# Recognizing a strand surface on Hfq with a minibinder

A surface built from β-strands and loops poses a mixed chemical problem. Its nonpolar side chains need partners of matching shape, while its amides, charges and backbone groups need either water or a hydrogen bond to replace it. Here that surface belongs to Hfq, an RNA-binding protein from Bacillaceae, and its partner is an 88-residue minibinder.

Target sequence: MVEIQNVFLEELKKNQTNVTVFTTNGVQLRGTIQNFDKFCVVLSVNGKQQLLFKHAISTISPQTPVQIHQQK

Starting binder sequence: SNSRRFAFRFIDFEGERRAYIVEFAETDDPNILRLTVFAIDPDKVGDRSAEEEGFSEPVPRSQMDSALSFARLSLAGFPGESMEEIPN

In silico complex, binder last:
Amino acid sequence: MVEIQNVFLEELKKNQTNVTVFTTNGVQLRGTIQNFDKFCVVLSVNGKQQLLFKHAISTISPQTPVQIHQQK
Amino acid sequence: SNSRRFAFRFIDFEGERRAYIVEFAETDDPNILRLTVFAIDPDKVGDRSAEEEGFSEPVPRSQMDSALSFARLSLAGFPGESMEEIPN
């Protein structure tokens, strides 16, 4: 389990940050993270819940910076 | 008792065979289903004791088909990808 990835996703879910999700097969979705686990992410896209397997996600790009422990 | 279960299979980009069970179960609210995802060895699909439970989320009944359709679409292009409804 990737601990950093979980913190990132949890902040996106908590703050309902708008994200663009890019799948490995080229589909692009804009929405908010509704829930996730170690296998899947549920994205809300225009009020419709979309199920994504993490294996099929290439990138999750938040519209605004994620506030996590980015101490550098 | 009252659930619908769908087995998704594919070979990931590292060459590993993967399987997930997506389950929509009835709740006390007829407009709400409980969506649960399980991971399982592809060779053990059908054996509930081999399922590893992931998240569980309430979803509107009206969104079951679109959630399934997109999950299937997101796997397009993976070798060996398939979806099938399986018995409870």
């Amino acid at each position: 389990m990737v601990e950093i990835q979980n913190v990132f996703l949890e902040e996106l879910k908590k703050n309902q940050t708008n994200v663009t999700v890019f799948t490995t097969n080229g589909v692009q979705l804009r929405g908010t993270i509704q829930n996730f686990d170690k296998f899947c992410v549920v994205l809300s896209v225009n009020g419709k819940q979309q199920l994504l397997f993490k294996h099929a996600i290439s990138t999750i790009s938040p519209q605004t910076p994620v506030q996590i422990h980015q101490q550098k | 008792s009252n659930s619908r279960r769908f087995a998704f299979r594919f070979i990931d980009f590292e060459g590993e065979r993967r399987a997930y069970i997506v389950e929509f179960a009835e709740t006390d609210d007829p407009n709400i289903l409980r969506l649960t995802v399980f991971a399982i060895d592809p060779d053990k699909v059908g054996d509930r004791s081999a399922e590893e439970e992931g998240f569980s989320e309430p979803v509107p009944r009206s969104q079951m088909d679109s959630a399934l359709s997109f999950a299937r679409l997101s796997l397009a292009g993976f070798p060996g990808e398939s979806m099938e409804e399986i018995p409870n």

The binder's strands cover target F39, C40, V42, L51, F53 and H55, with target N35, D37 and K38 forming a polar border. Its helix runs past target G47 to F53 and reaches the loop holding target N25.

All structures and effects on binding are a prediction model's estimates, presumably sensible but never measured. Each step is compared with the parent, the best design up to that point.

## Step 1: Y20H

Y20H, in binder strand 2, leaves predicted affinity about the same. Histidine keeps the tyrosine's contacts with target F39 and F53 but loses its hydrogen bond to target H55. This suggests that the bond adds little as long as a ring covers the phenylalanines. The parent keeps Y20.

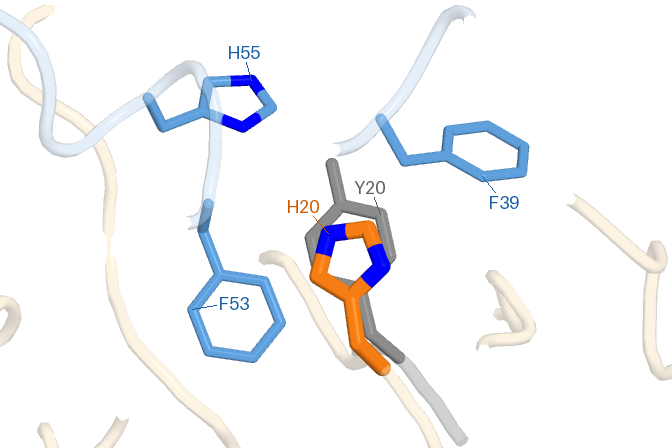
Y20H, with the old side chain in gray, the new one in orange, and target F39, F53 and H55 in blue. Each close-up shows one of several predicted models, with close polar atoms joined by dashes; the text follows the consensus of the predictions, so the two can differ.

## Step 2: V37L and E57I

With V37L in strand 3 and E57I in strand 4, the design scores level with the parent. Valine touches target C40 and L51, whereas leucine retains only C40. Isoleucine stays against target N35, giving up the glutamate's hydrogen bond to it but reaching target V42. The changes may offset one another, and neither is kept.

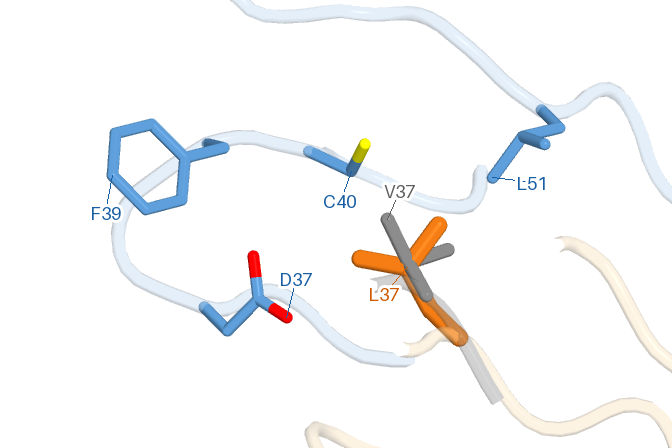
V37L beside target D37, F39, C40 and L51.

## Step 3: V59T

Computed binding holds steady with V59T, in strand 4. Threonine has nearly the shape of valine, and its hydroxyl turns a packing contact with target Q49 into a hydrogen bond. The glutamine seems to accept either partner, and V59 stays.

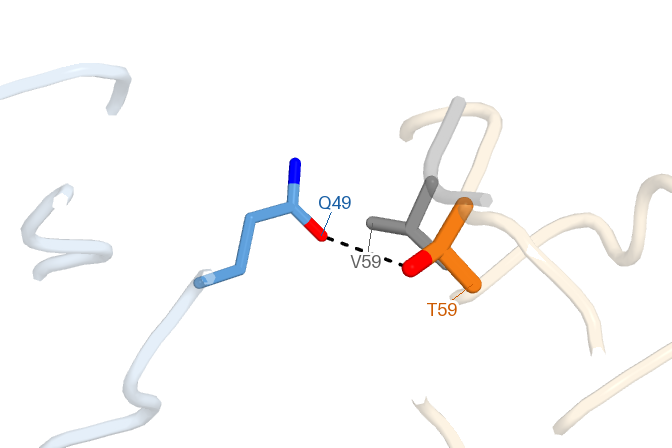
V59T next to target Q49.

## Step 4: E52F and G54Y

Predicted affinity decreases when strand 4 receives E52F and G54Y. In the parent, E52 forms a salt bridge with target K38 and rests on target F39, while G54 grazes target D37 and F39. The variant cannot be placed reliably on Hfq. The lost charge or the added bulk could be responsible, and both mutations are dropped.

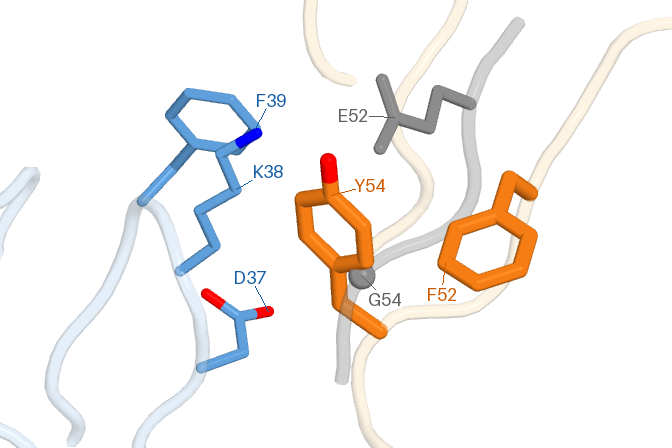
E52F and G54Y with target D37, K38 and F39.

## Step 5: F10Y

F10Y, in strand 1, scores below the parent. The phenylalanine lies against target H55, but with tyrosine the binding geometry is uncertain. The added hydroxyl may lack room or a polar partner, so F10 remains.

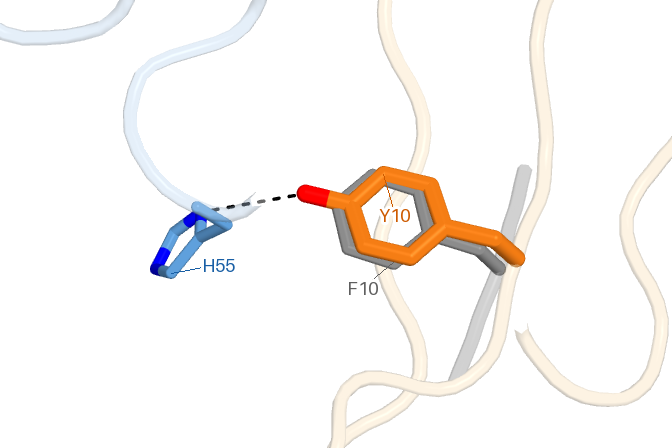
F10Y beside target H55.

## Step 6: F70H

Computed binding goes down with F70H, in the binder helix. The phenylalanine reaches target V27, L29, Q50 and L52, a largely nonpolar patch. The variant has no dependable modelled arrangement, but holding a polar ring against this patch could cost hydration without repaying it. The mutation is set aside.

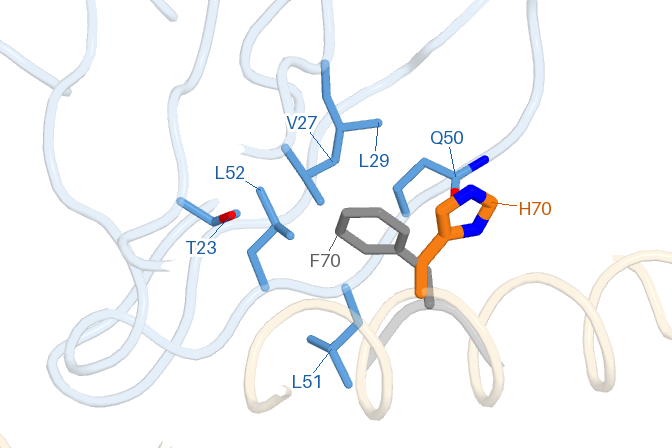
F70H among target residues including V27, L29, Q50 and L52.

## Step 7: F13D and F70L

Pairing F13D in a loop with F70L in the helix makes no real difference to predicted affinity. Aspartate gives up the contact with target T24. Leucine still meets target L29, Q50 and L52, though no longer V27. Neither aromatic ring appears essential, but the parent is retained.

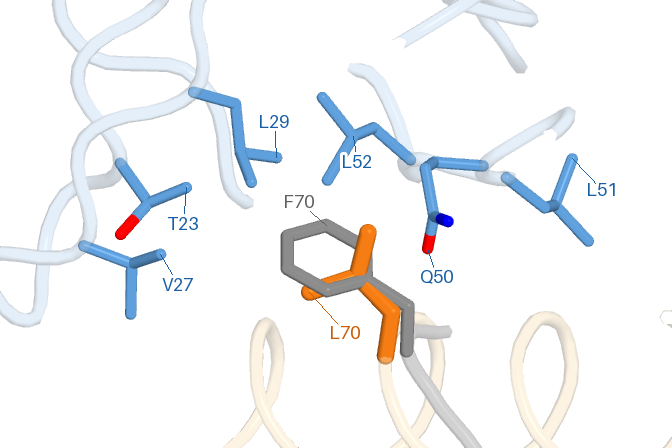
F70L with target residues including V27, L29, Q50 and L52.

## Step 8: F78N

The loop mutation F78N scores about even with the parent. Phenylalanine leans on target A56, while asparagine only brushes target T24. Binder A71 also loses touch with target L51 and F53. The contacts do not explain why these losses are tolerated, and F78 stays.

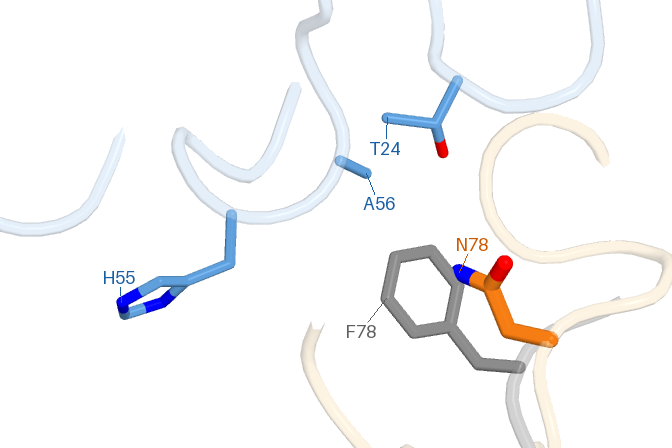
F78N near target T24, H55 and A56.

## Step 9: G54A and F70Y

With G54A in strand 4 and F70Y in the helix, predicted affinity decreases. The pair adds a methyl near target D37 and F39, and a hydroxyl to the ring that met target V27, L29, Q50 and L52. The new contacts are too uncertain to describe. A polar ring may again be unwelcome, or the glycine may matter, since step 4 also replaced it. Neither mutation is kept.

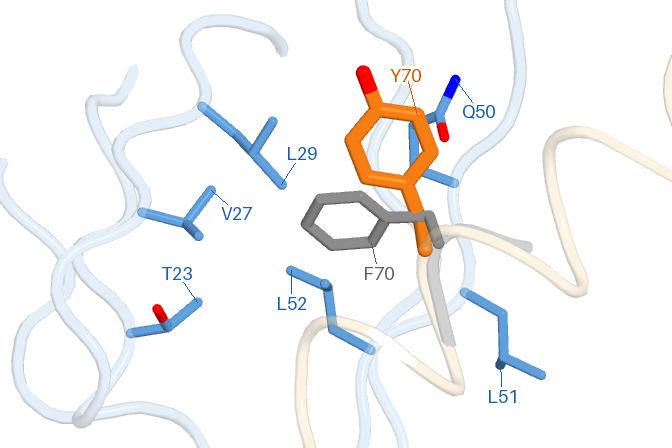
F70Y with target residues including V27, L29, Q50 and L52.

## Step 10: S66P

S66P, in the helix, leaves computed binding essentially unchanged. Serine skims target Q49 and Q50, proline skims only Q50, and binder Q63 loses its hydrogen bond to the backbone of target G47. Proline often disturbs helices, yet it shows no clear cost here. The parent keeps serine.

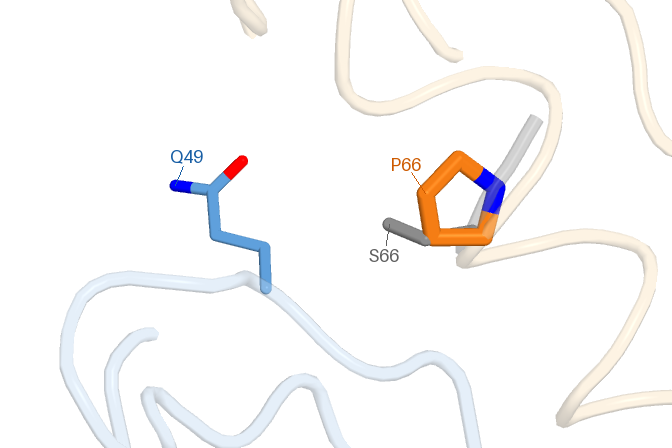
S66P beside target Q49.

## Step 11: V37K

V37K, in strand 3, scores below the parent. Valine sits against target C40 and L51, and the lysine variant yields no trustworthy placement. A likely reason is the cost of burying a long, charged side chain between nonpolar neighbors. V37 is retained.

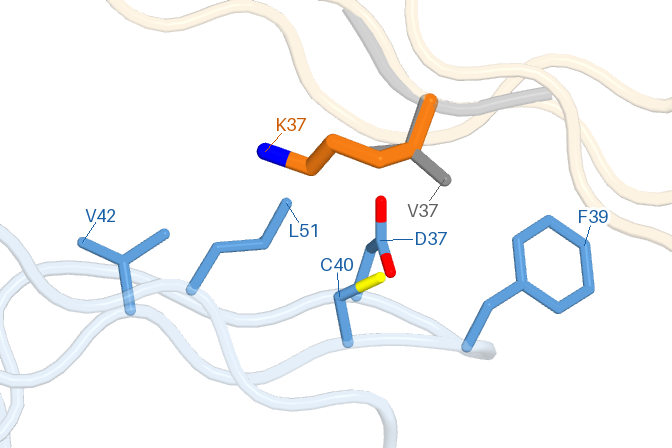
V37K among target D37, F39, C40, V42 and L51.

## Step 12: F55L

With F55L, in strand 4, predicted affinity increases greatly. Leucine preserves the backbone hydrogen bond to target D37 and the packing against target D37, C40 and V42, while exchanging target L51 for F36. Elsewhere, binder F78 gains target H55, and binder A71 loses target F53.

The phenyl ring may be too bulky for this spot, so that a smaller residue lets the surfaces settle together. F55L enters the parent.

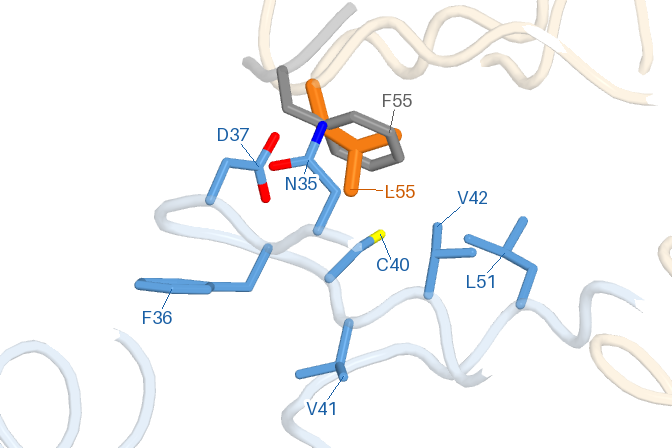
F55L with target residues including F36, D37, C40, V42 and L51.

## Step 13: F70S and L73Q

Computed binding goes up with the helix mutations F70S and L73Q. Serine leaves target V27, L29 and L52, stays against Q50, and hydrogen bonds to the backbone of target L51. Glutamine keeps the backbone hydrogen bond that leucine made to target N25.

Nearby, binder S66 gains hydrogen bonds to target Q50 and the backbone of Q49, and binder Q63 settles against Q49 while losing its bond to target G47. Binder V22 parts from target F53, and binder V59 from target Q49. A small residue at position 70 plausibly lets the helix engage the target strand's backbone, although neither mutation is tested alone. Both are carried forward.

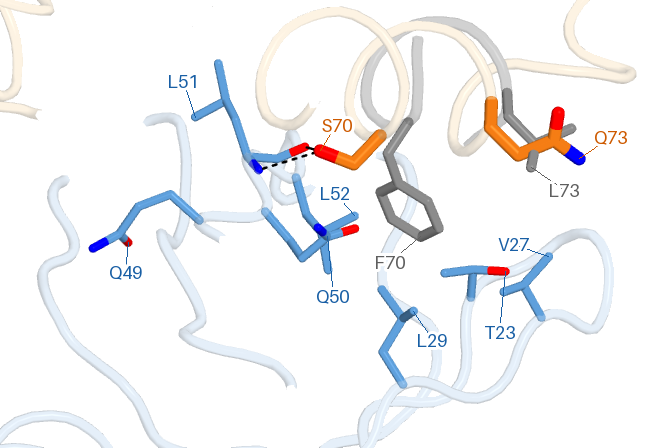
F70S and L73Q with target residues including V27, L29, Q49, Q50, L51 and L52.

## Step 14: A67I

A67I, also in the helix, scores above the parent. Alanine offers a main-chain hydrogen bond to the backbone of target Q49, whereas isoleucine lies against target Q49 and L51. Binder Q63 also regains its bond to the backbone of target G47. The branched hydrocarbon probably fills space that a methyl leaves open, and it joins the parent.

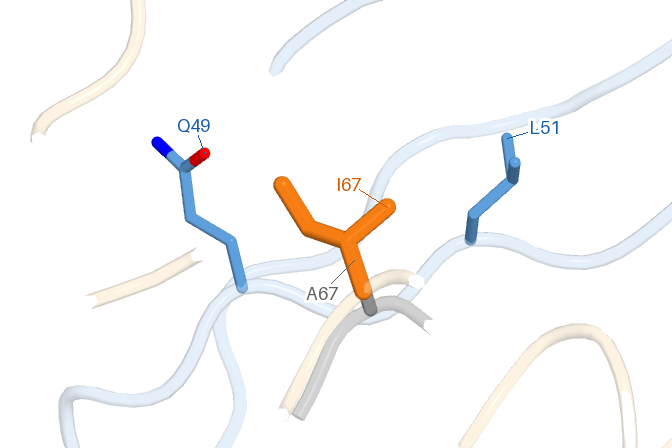
A67I beside target Q49 and L51.

## Step 15: S70G and E81A

Predicted affinity stays about level with S70G in the helix and E81A in a loop. Glycine lacks the serine's bond to target L51 and only grazes target Q50 to L52. Position 81 has no lasting contact in either form. Binder I67 gains a backbone bond with target Q49, while binder D12 and V37 lose target H55 and L51, respectively.

Small size may therefore matter more at position 70 than the hydroxyl does. The parent is unchanged.

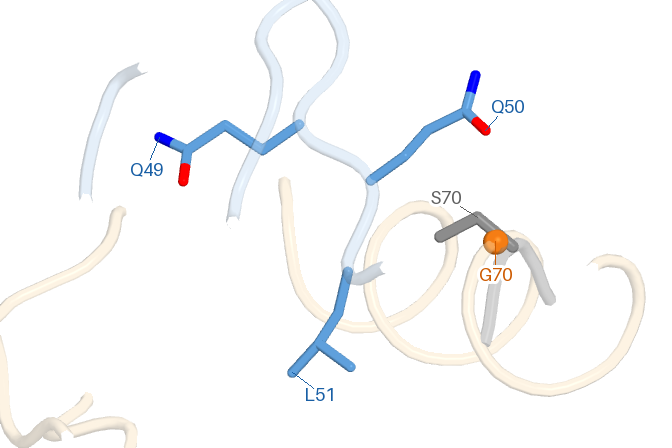
S70G beside target Q49, Q50 and L51.

## Step 16: L55H

L55H, in strand 4, scores on a par with the parent. Histidine keeps the backbone bond and packing with target D37 but loses F36, C40 and V42. Binder V22 and V37 leave target L51 for F53 and F39, respectively, and binder L35 now meets L51.

This suggests that the gain in step 12 owes more to removing phenylalanine than to leucine's particular contacts. L55 stays.

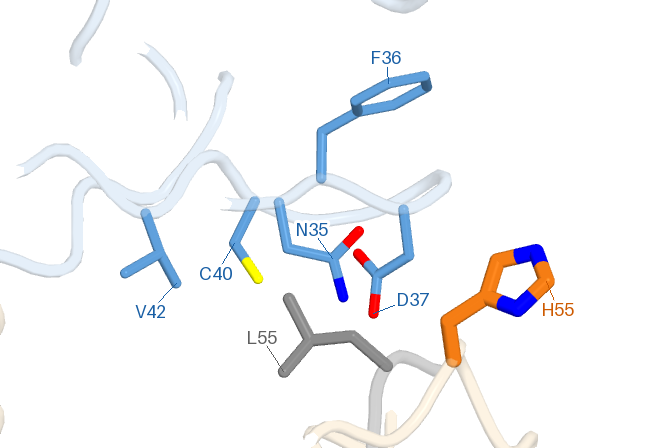
L55H with target N35, F36, D37, C40 and V42.

## Step 17: D12L

Computed binding is little affected by D12L, in strand 1. Both side chains rest against target H55, although the variant loses the contact between binder F13 and target T24. A negative charge seems unnecessary here, but the parent keeps D12.

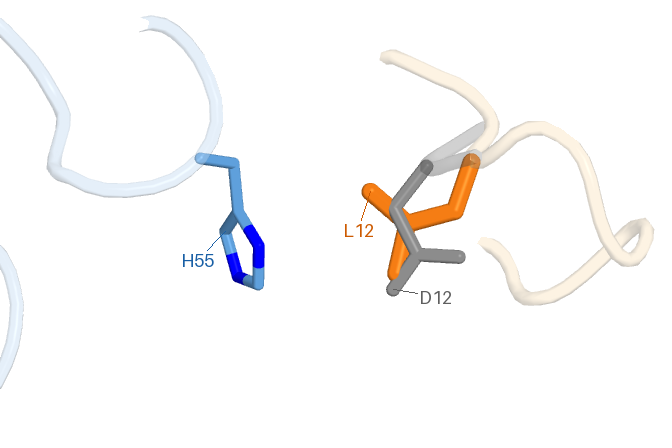
D12L next to target H55.

## Step 18: V22L

V22L, in strand 2, brings no clear shift in predicted affinity. Leucine keeps the valine's contact with target L51 and extends to F53, while binder V37 and A71 both lose L51. The gain and the losses may cancel, and V22 remains.

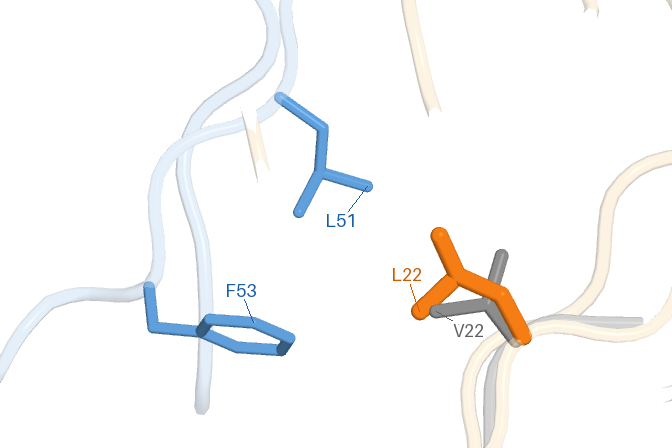
V22L beside target L51 and F53.

## Step 19: V22M

With V22M, at the same strand position, computed binding goes down. Methionine touches target L51 as valine does, and binder V37 and A71 again lose that residue. Unlike leucine, it gains no contact with target F53 in return, and its flexible chain may cost more to hold still. It is not adopted.

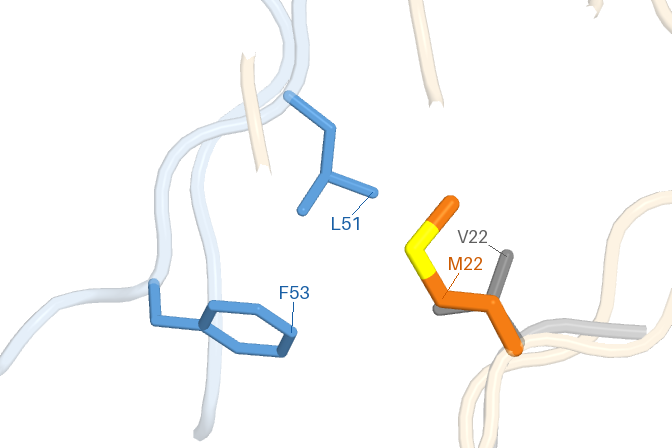
V22M beside target L51 and F53.

## The final design

The best design is the parent established in step 14, carrying F55L, A67I, F70S and L73Q. It scores far above the start, and its interface is predicted with confidence.

Final binder sequence: SNSRRFAFRFIDFEGERRAYIVEFAETDDPNILRLTVFAIDPDKVGDRSAEEEGLSEPVPRSQMDSILSSARQSLAGFPGESMEEIPN

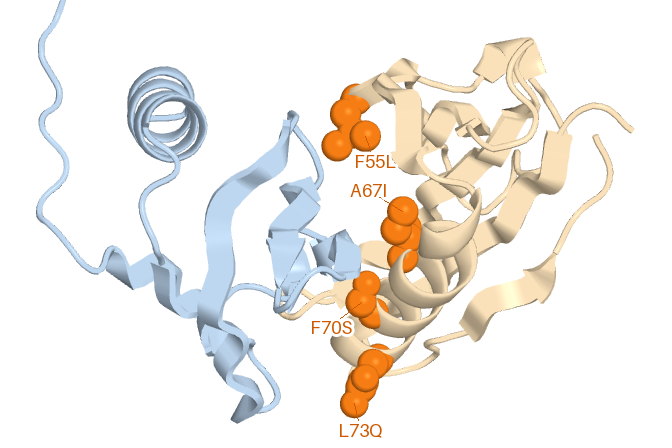
The final complex, with Hfq in pale blue, the binder in pale orange, and the side chains that differ from the start as orange spheres.

## What Hfq wants from a binder

The predictions favor moderately sized aliphatic side chains over the target's nonpolar center. These are valine or leucine at binder positions 22 and 37, near target L51 and C40, and isoleucine at 67, against target Q49 and L51. At binder position 55, whose backbone bonds to target D37, leucine is strongly preferred to phenylalanine, and histidine does about as well as leucine.

Along the helix, they favor a small residue at 70, tested alongside glutamine at 73, with binder Q63, S66, S70 and A71 bonding to the target backbone between G47 and L51. Binder F8, F10 and Y20 cover the aromatic group of target F39, F53 and H55, and binder E52 pairs with target K38. Binder positions 12, 13, 20, 57, 59, 66 and 78 tolerate the substitutions tried.

The predictions disfavor lysine at 37, methionine at 22, tyrosine at 10 and histidine at 70. Tyrosine at 70 and replacements of binder E52 or G54 also call for caution, although that evidence comes only from paired mutations.